Minibinder swaps against the putative HTH-type transcriptional regulator YdeP

Target, YdeP (Terrabacteria group): MHKGDYQCQEPSCPTEVTVDVIGGKWKALILTFLLPGPRRFGEISRFLPHASKRMLTLQLRELEEDGVIHREIYKEVPPKVEYSLTPFGETLKPILLLMADWGEKYVGKKLKQLKQVESRTF

Starting binder, 64 residues: SDEDDDRIARILIFMMMEVVEDNEEVMNQLTSLLKKLENGEVSSEEAFKAIDKILDKYADELDQ

Backbone model:
Amino acid sequence: MHKGDYQCQEPSCPTEVTVDVIGGKWKALILTFLLPGPRRFGEISRFLPHASKRMLTLQLRELEEDGVIHREIYKEVPPKVEYSLTPFGETLKPILLLMADWGEKYVGKKLKQLKQVESRTF
Amino acid sequence: SDEDDDRIARILIFMMMEVVEDNEEVMNQLTSLLKKLENGEVSSEEAFKAIDKILDKYADELDQ
């Protein structure tokens, strides 16, 4: 990268780069849903009902531009469009699994905390 | 790996449960599938196929 006057400085922290690629509300969830195999847009949209279809289209385009997913159009009537992880996108798998592991541990901690409060109320 | 695939299958089942919580039949199917996966009664590969079938059926209903 080259820096004009906003300048493309040397890339920020590698962690920040990863967040830029997979961060935000939807991208990590989309990628997790793609781990077992290709998905159609309608399947992704129903898995993420709080994301508008316009937002999902934008998120998928950005993931495709970043080389993380592939969009395939099968020539049939009507056309079938599928999204899948690229070989590079597949390398995110251990990261996505660790994110889910941490989230699960966090929820378990919160539930234990809530049970302790409920017990004290009685 | 096989451990990773089991983890992925469980994660997807949980994600579907959050989406379909108003559909008691689908929720029961997902709950049963999760138990079978945890008990070793189905493999992760069998679980992925079951998830895909449930999703296809549910997706078609929503497209209506």

The site on YdeP was a mostly helical surface, with nonpolar residues (L29, F33, L35, P36, F47, P49, L97, A100) alongside charged ones (R39, E43, R46, K93, D101, E104). Binder helix 1 lay against it through D4, R7, I8, I11, L12, M15, M16 and V19, and helix 3 through F48, D52, L55 and A59. Salt bridges joined binder R7 to target D101 and binder D52 to target R39.

All structures and binding effects here were computed, not measured. Each mutant was built on the best design so far, called the incumbent. Residues below are the binder's unless marked as the target's.

Mutant 1. I8W and F48S were made together. I8, in helix 1, had rested on target L35 and P36, and F48, in helix 3, on the same proline. Predicted affinity worsened sharply, and the starting design stayed. No reliable pose emerged. Tryptophan may have been too bulky, and serine gave up a nonpolar contact, but the two effects could not be separated.

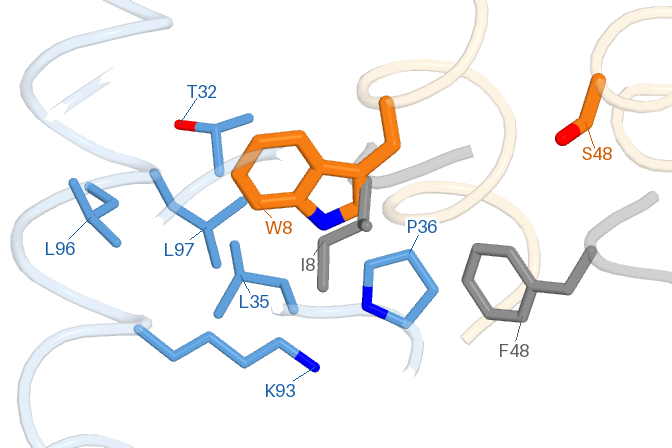
I8W and F48S with target T32, L35, P36, K93, L96 and L97; close-ups show old side chains in gray, new ones in orange and target residues in blue. Here and below, any dashes link polar atoms that lie close in one sampled model; the text goes by what most predictions agree on, which may be fewer bonds.

Mutant 2. L55F replaced a helix 3 leucine that touched target F33 and F47. Relative to the incumbent, the swap gave a roughly equivalent predicted binder, and it was not kept. F55 lay against target R46 and F47, apparently trading one neighbor for another without net benefit.

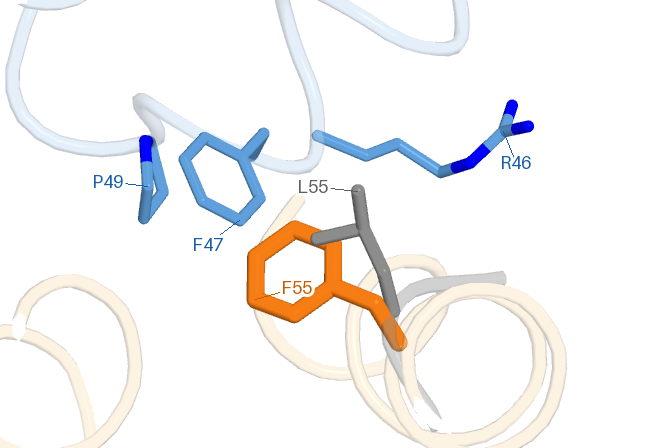
L55F with target R46, F47 and P49, the old binder laid onto the new pose.

Mutant 3. I11A shortened a helix 1 side chain that sat against target A100. According to the model, the swap likely enhanced binding, and this mutant became the incumbent. A11 only grazed target T32 and A100, while F14 gained contact with target E104. The smaller, helix-favoring alanine may have let helix 1 settle more comfortably onto the surface.

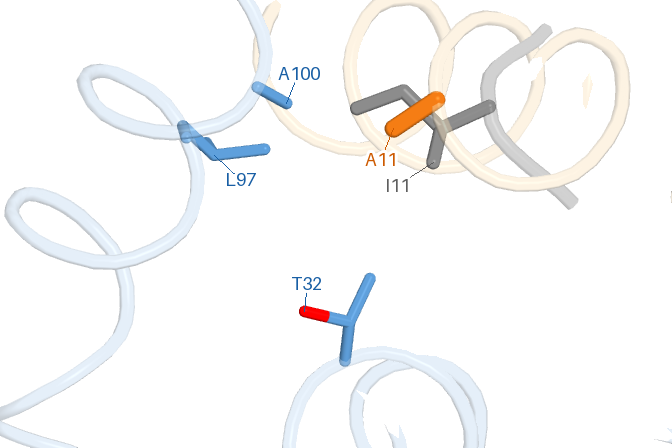
I11A with target T32, L97 and A100.

Mutant 4. F14K put a positive charge in place of the helix 1 ring that leaned on target E104. After the swap, the binder showed a predicted loss in affinity, and the incumbent stayed. K14 kept the contact and formed a salt bridge with target E104, but R10 lost its own bridge to that glutamate, and L55 lost contact with target R46. The lysine probably competed for a partner that was already taken.

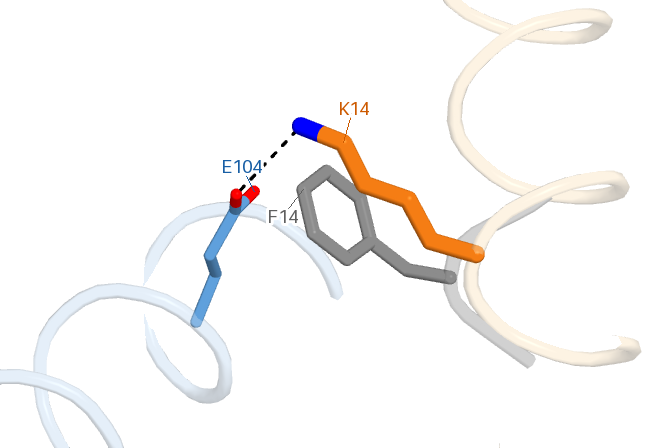
F14K with target E104.

Mutant 5. L12F was paired with F14K. In helix 1, L12 had nestled among target T32, F33 and F47, and F14 had touched target E104. The sequence containing both was predicted to bind far more loosely and was dropped. The model could not place it with confidence. Since F14K alone had cost less, the larger ring at position 12 probably added harm, perhaps by crowding the target's phenylalanines.

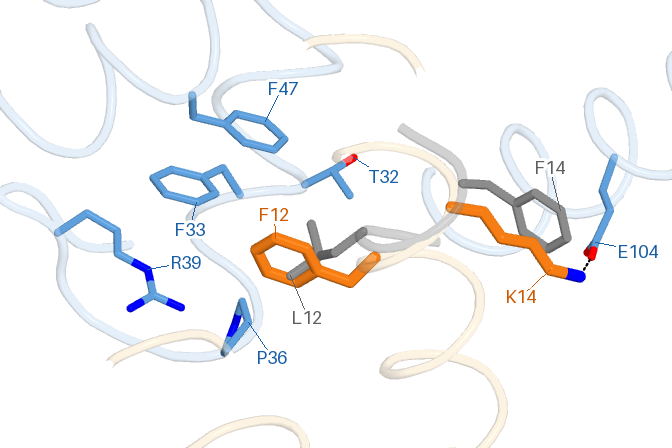
L12F and F14K with target T32, F33, P36, R39, F47 and E104.

Mutant 6. A11G removed the methyl group that brushed target T32 and A100. The computed change in binding was a large decrease, so A11 stayed. There was no dependable pose to inspect. Smaller was evidently useful only up to a point, and the flexibility of glycine may have destabilized helix 1.

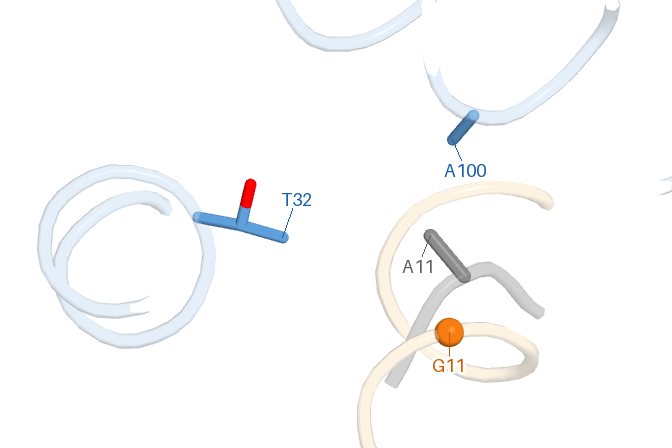
A11G with target T32 and A100.

Mutant 7. R10V replaced the helix 1 arginine that formed a salt bridge with target E104. Predicted affinity worsened, and the swap was discarded. V10 made no lasting contact with the target. Loss of the charge pair was the simplest explanation, though valine also suits helices less well.

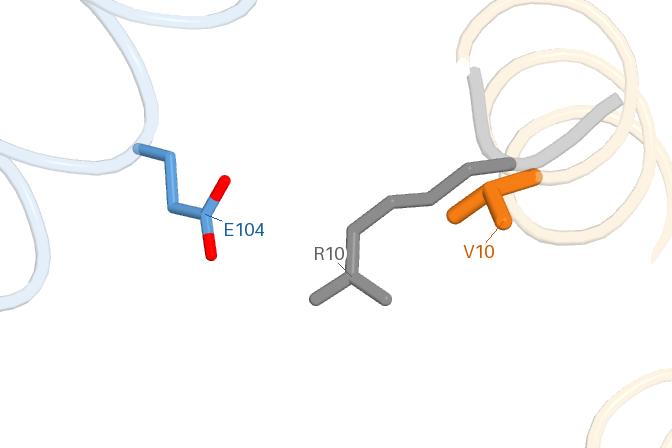
R10V with target E104.

Mutant 8. L55N and A59H made helix 3 more polar. L55 had lain against target R46 and F47, and A59 against target R46. Relative to the incumbent, the pair made a better predicted binder, and both were carried forward. N55 kept the leucine's contacts and hydrogen-bonded to the backbone of target E43 and F47. H59 touched target R46 and P49 and hydrogen-bonded to the backbone of that arginine. Satisfying exposed backbone groups probably helped, though neither swap was tested alone.

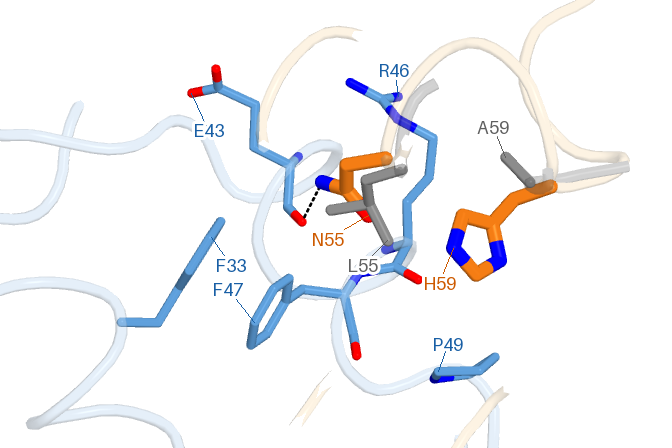
L55N and A59H with target F33, E43, R46, F47 and P49.

Mutant 9. F14W and M15L changed neighbors in helix 1. F14 had touched target E104, and M15 target L29, T32 and F47. By the model's account, the pair likely diminished binding greatly, and it was set aside. W14 added a hydrogen bond to target E104, and D4 gained a salt bridge to target K93. L15 touched target L29, F47 and L48, but no longer T32. Branched leucine may have fitted worse than flexible methionine, though the tryptophan could also have been responsible.

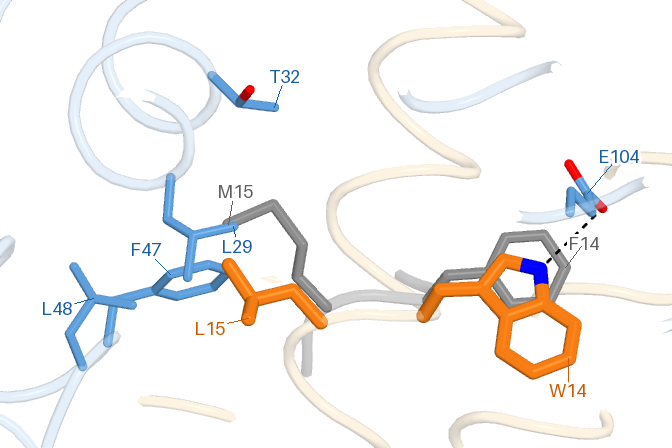
F14W and M15L with target L29, T32, F47, L48 and E104.

Mutant 10. A11T and I51E altered two light contacts, those of A11 with target T32 and A100 and of I51, in helix 3, with target F47. After these swaps, the binder showed a large predicted loss in affinity, and neither was kept. T11 pressed on target A100, E51 found no steady partner, and N55 stopped resting against target F47. Either renewed branching at position 11 or a charge near the target's nonpolar patch could have done the damage.

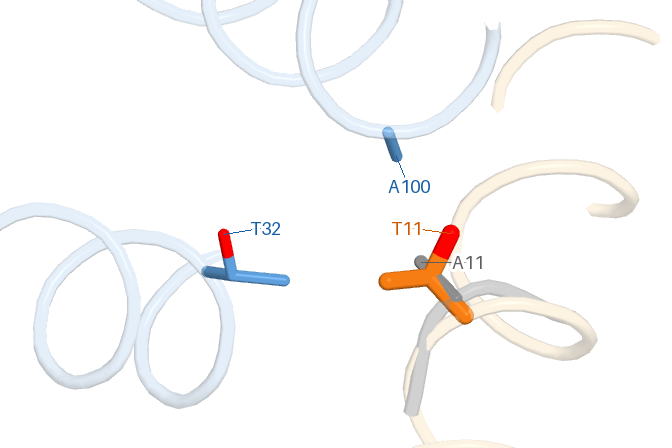
A11T with target T32 and A100.

Mutant 11. V26F enlarged a helix 2 residue that had no regular contact with the target. The sequence containing it was predicted to bind about as tightly, and the incumbent stayed. F26 also remained off the interface, which probably explained the indifference.

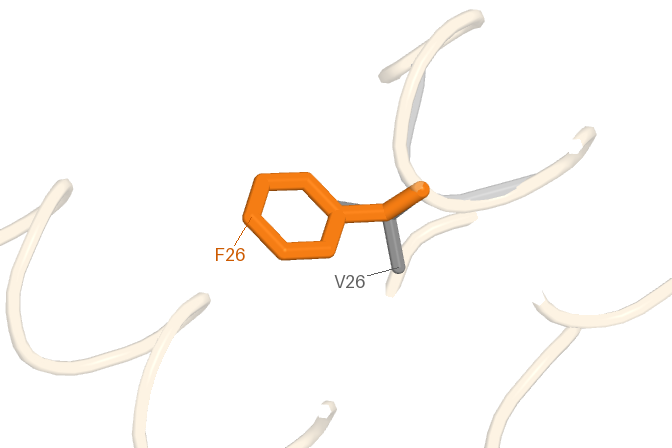
V26F, with no target residue close enough to draw.

Mutant 12. D52H replaced the helix 3 aspartate paired with target R39. The computed change in binding was a decrease, so D52 was retained. H52 hydrogen-bonded to target R39 and touched target F33. Elsewhere, D4 bridged to target K93 and I51 met target F47, while L12 lost target P36. The new contacts apparently did not repay the loss of the original salt bridge and some leucine packing.

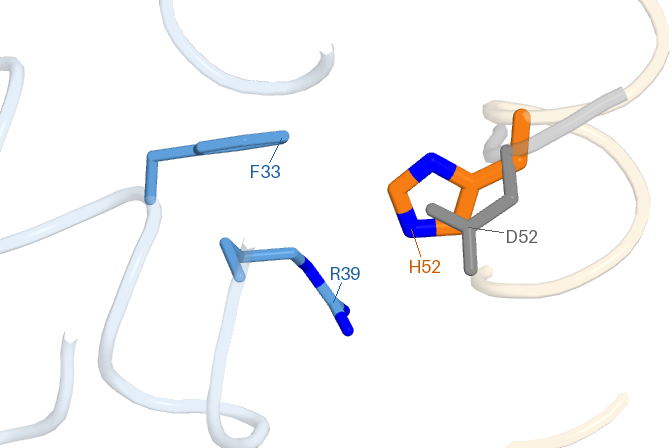
D52H with target F33 and R39.

Mutant 13. K57E reversed the charge of a helix 3 residue with no steady partner on the target. Predicted affinity improved, and this mutant became the incumbent. E57 did not engage the target either, although D4 gained a salt bridge to target K93. That bridge had also appeared in mutants 9 and 12, so the contacts did not clearly explain the gain. Longer-range attraction to the target's arginines was one possibility.

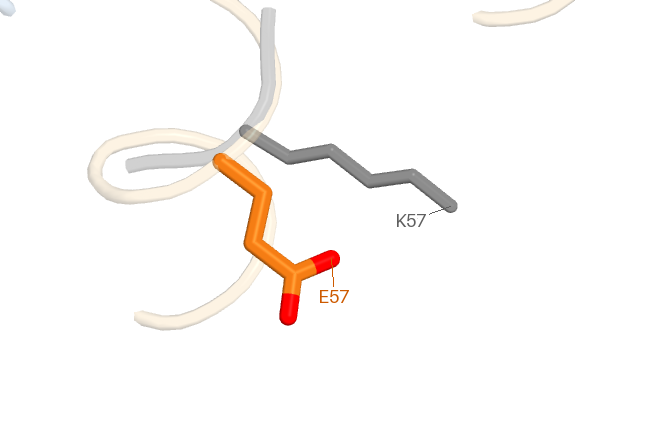
K57E, with no target residue close enough to draw.

Mutant 14. L12V and M16Q were combined in helix 1. L12 had touched target T32, F33, P36 and F47, and M16 target F47. Relative to the incumbent, the pair made a far poorer predicted binder and was dropped. V12 and Q16 each reached only target F47, and N55 lost its backbone hydrogen bonds and its contact with target R46. Valine was probably too short for this spot, though the more polar glutamine may have contributed.

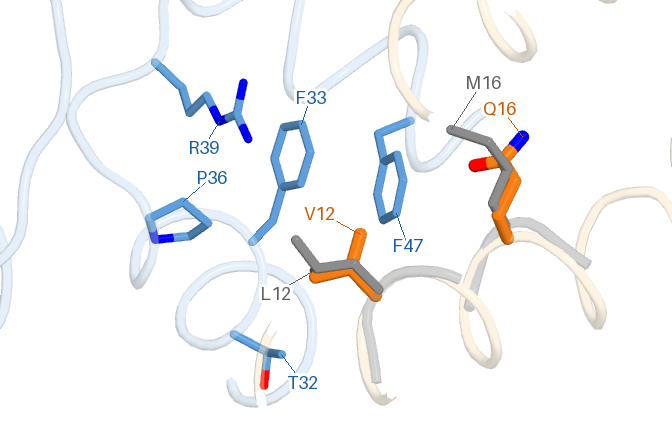
L12V and M16Q with target T32, F33, P36, R39 and F47.

Mutant 15. K53R exchanged positive residues at a helix 3 position that had no persistent target contact. According to the model, the swap likely had little effect on binding, and it was not adopted. R53 kept the charge and likewise found no partner, so the target presumably saw much the same surface.

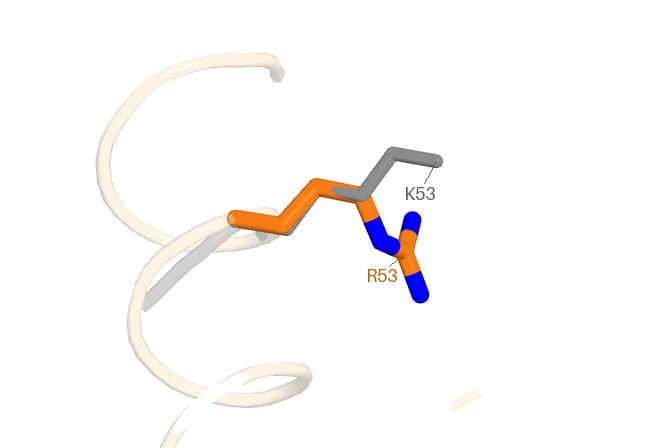
K53R, with no target residue close enough to draw.

Mutant 16. F48L replaced the helix 3 ring that covered target P36. After the swap, predicted affinity was about level with that of the incumbent, which stayed. L48 still rested on the proline, suggesting that this contact did not require an aromatic ring.

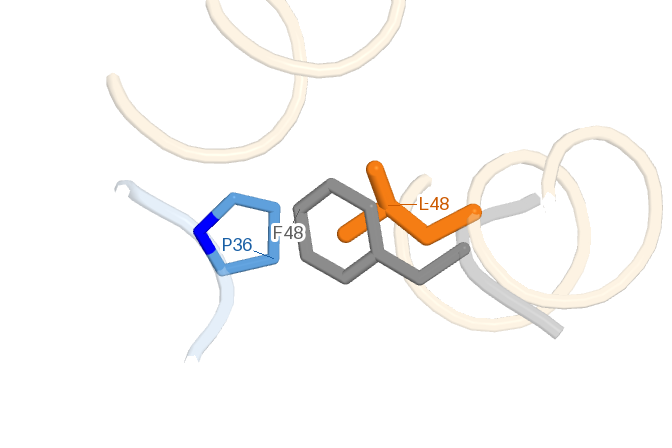
F48L with target P36.

Mutant 17. D4E and M15K were made together in helix 1. D4 had touched target K93 and L97, forming a salt bridge with the lysine, and M15 had touched target L29, T32 and F47. The sequence containing both was predicted to bind much more loosely and was rejected. E4 kept the aspartate's contacts, whereas K15 lost target T32. D5 gained a bridge to target K93, but I8 lost target L97 and H59 lost its backbone hydrogen bond. A charge beside target L29 and F47 seemed the likelier cause, although M15K was not isolated.

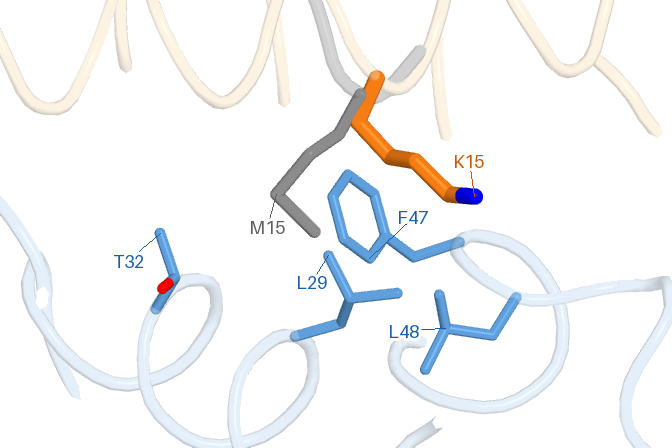
M15K with target L29, T32, F47 and L48.

Mutant 18. I8M replaced the helix 1 isoleucine seated against target L35, P36 and L97. The computed change in binding was a large decrease, and I8 stayed. M8 kept target L35 and L97 but traded target P36 for K93, and D4 lost its bridge to that lysine. H59 lost its hydrogen bond to target R46, while the N55 backbone gained one. The longer side chain may have shifted how the binder sat, consistent with the result for tryptophan in mutant 1.

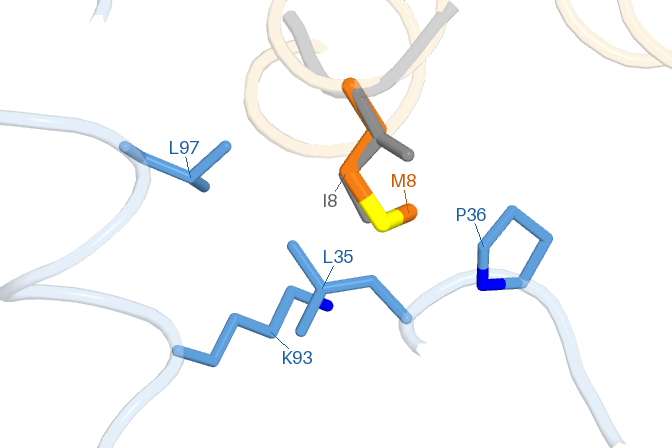
I8M with target L35, P36, K93 and L97.

Mutant 19. L12M and M16E changed two helix 1 residues that shared target F47, with L12 also touching target T32, F33 and P36. Predicted affinity worsened greatly, and the incumbent stayed. No trustworthy pose was found. A negative charge against the target's ring, a poorer fit at position 12, or both could have been responsible.

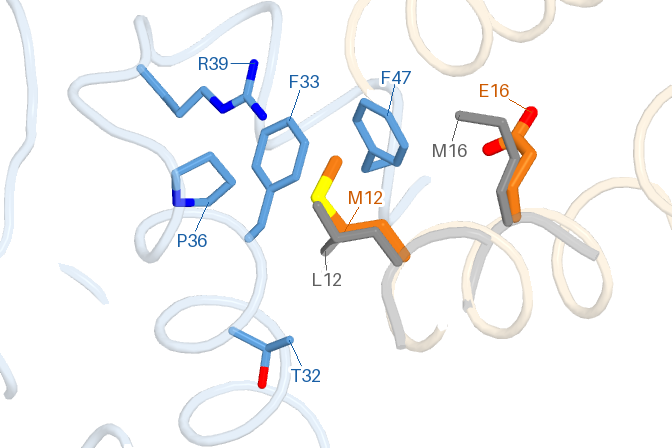
L12M and M16E with target T32, F33, P36, R39 and F47.

The best design overall was mutant 13, which carried I11A, L55N, K57E and A59H. It was predicted to bind far better than the start, and its confidently modelled interface also included a salt bridge from D56 to target R46.

Final binder: SDEDDDRIARALIFMMMEVVEDNEEVMNQLTSLLKKLENGEVSSEEAFKAIDKINDEYHDELDQ

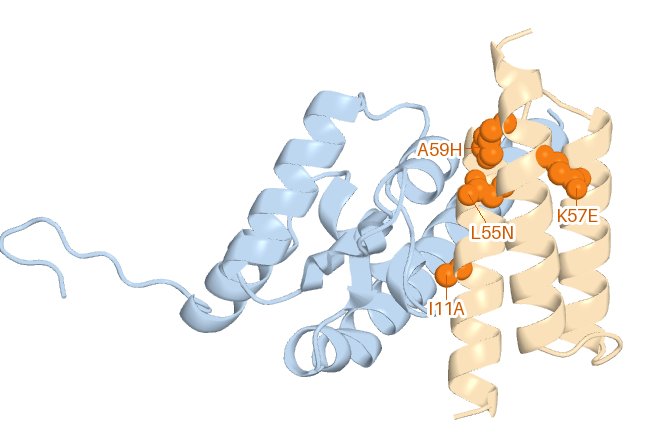
The whole final complex, with the target in pale blue, the binder in pale orange and side chains that differ from the start as orange spheres.

The predictions favored a closely fitted nonpolar face on helix 1: isoleucine at 8 against target L35, P36 and L97, leucine at 12 among target T32, F33, P36 and F47, and methionines at 15 and 16 around target F47. The evidence for positions 12, 15 and 16 came only from paired swaps. At 11, alanine did better than either isoleucine or glycine.

Around that face, the predictions favored arginine at 10 and phenylalanine at 14 for target E104, and aspartate at 52 for target R39. They also favored asparagine at 55 together with histidine at 59, reaching the backbone of target E43, R46 and F47. Glutamate was preferred to lysine at 57 without direct contact, position 48 accepted phenylalanine or leucine, and the swaps at 26 and 53 mattered little. The computed results argued against resizing or adding charge to the nonpolar residues at 8, 12, 15 and 16, placing glycine at 11, and removing or competing with an existing salt bridge.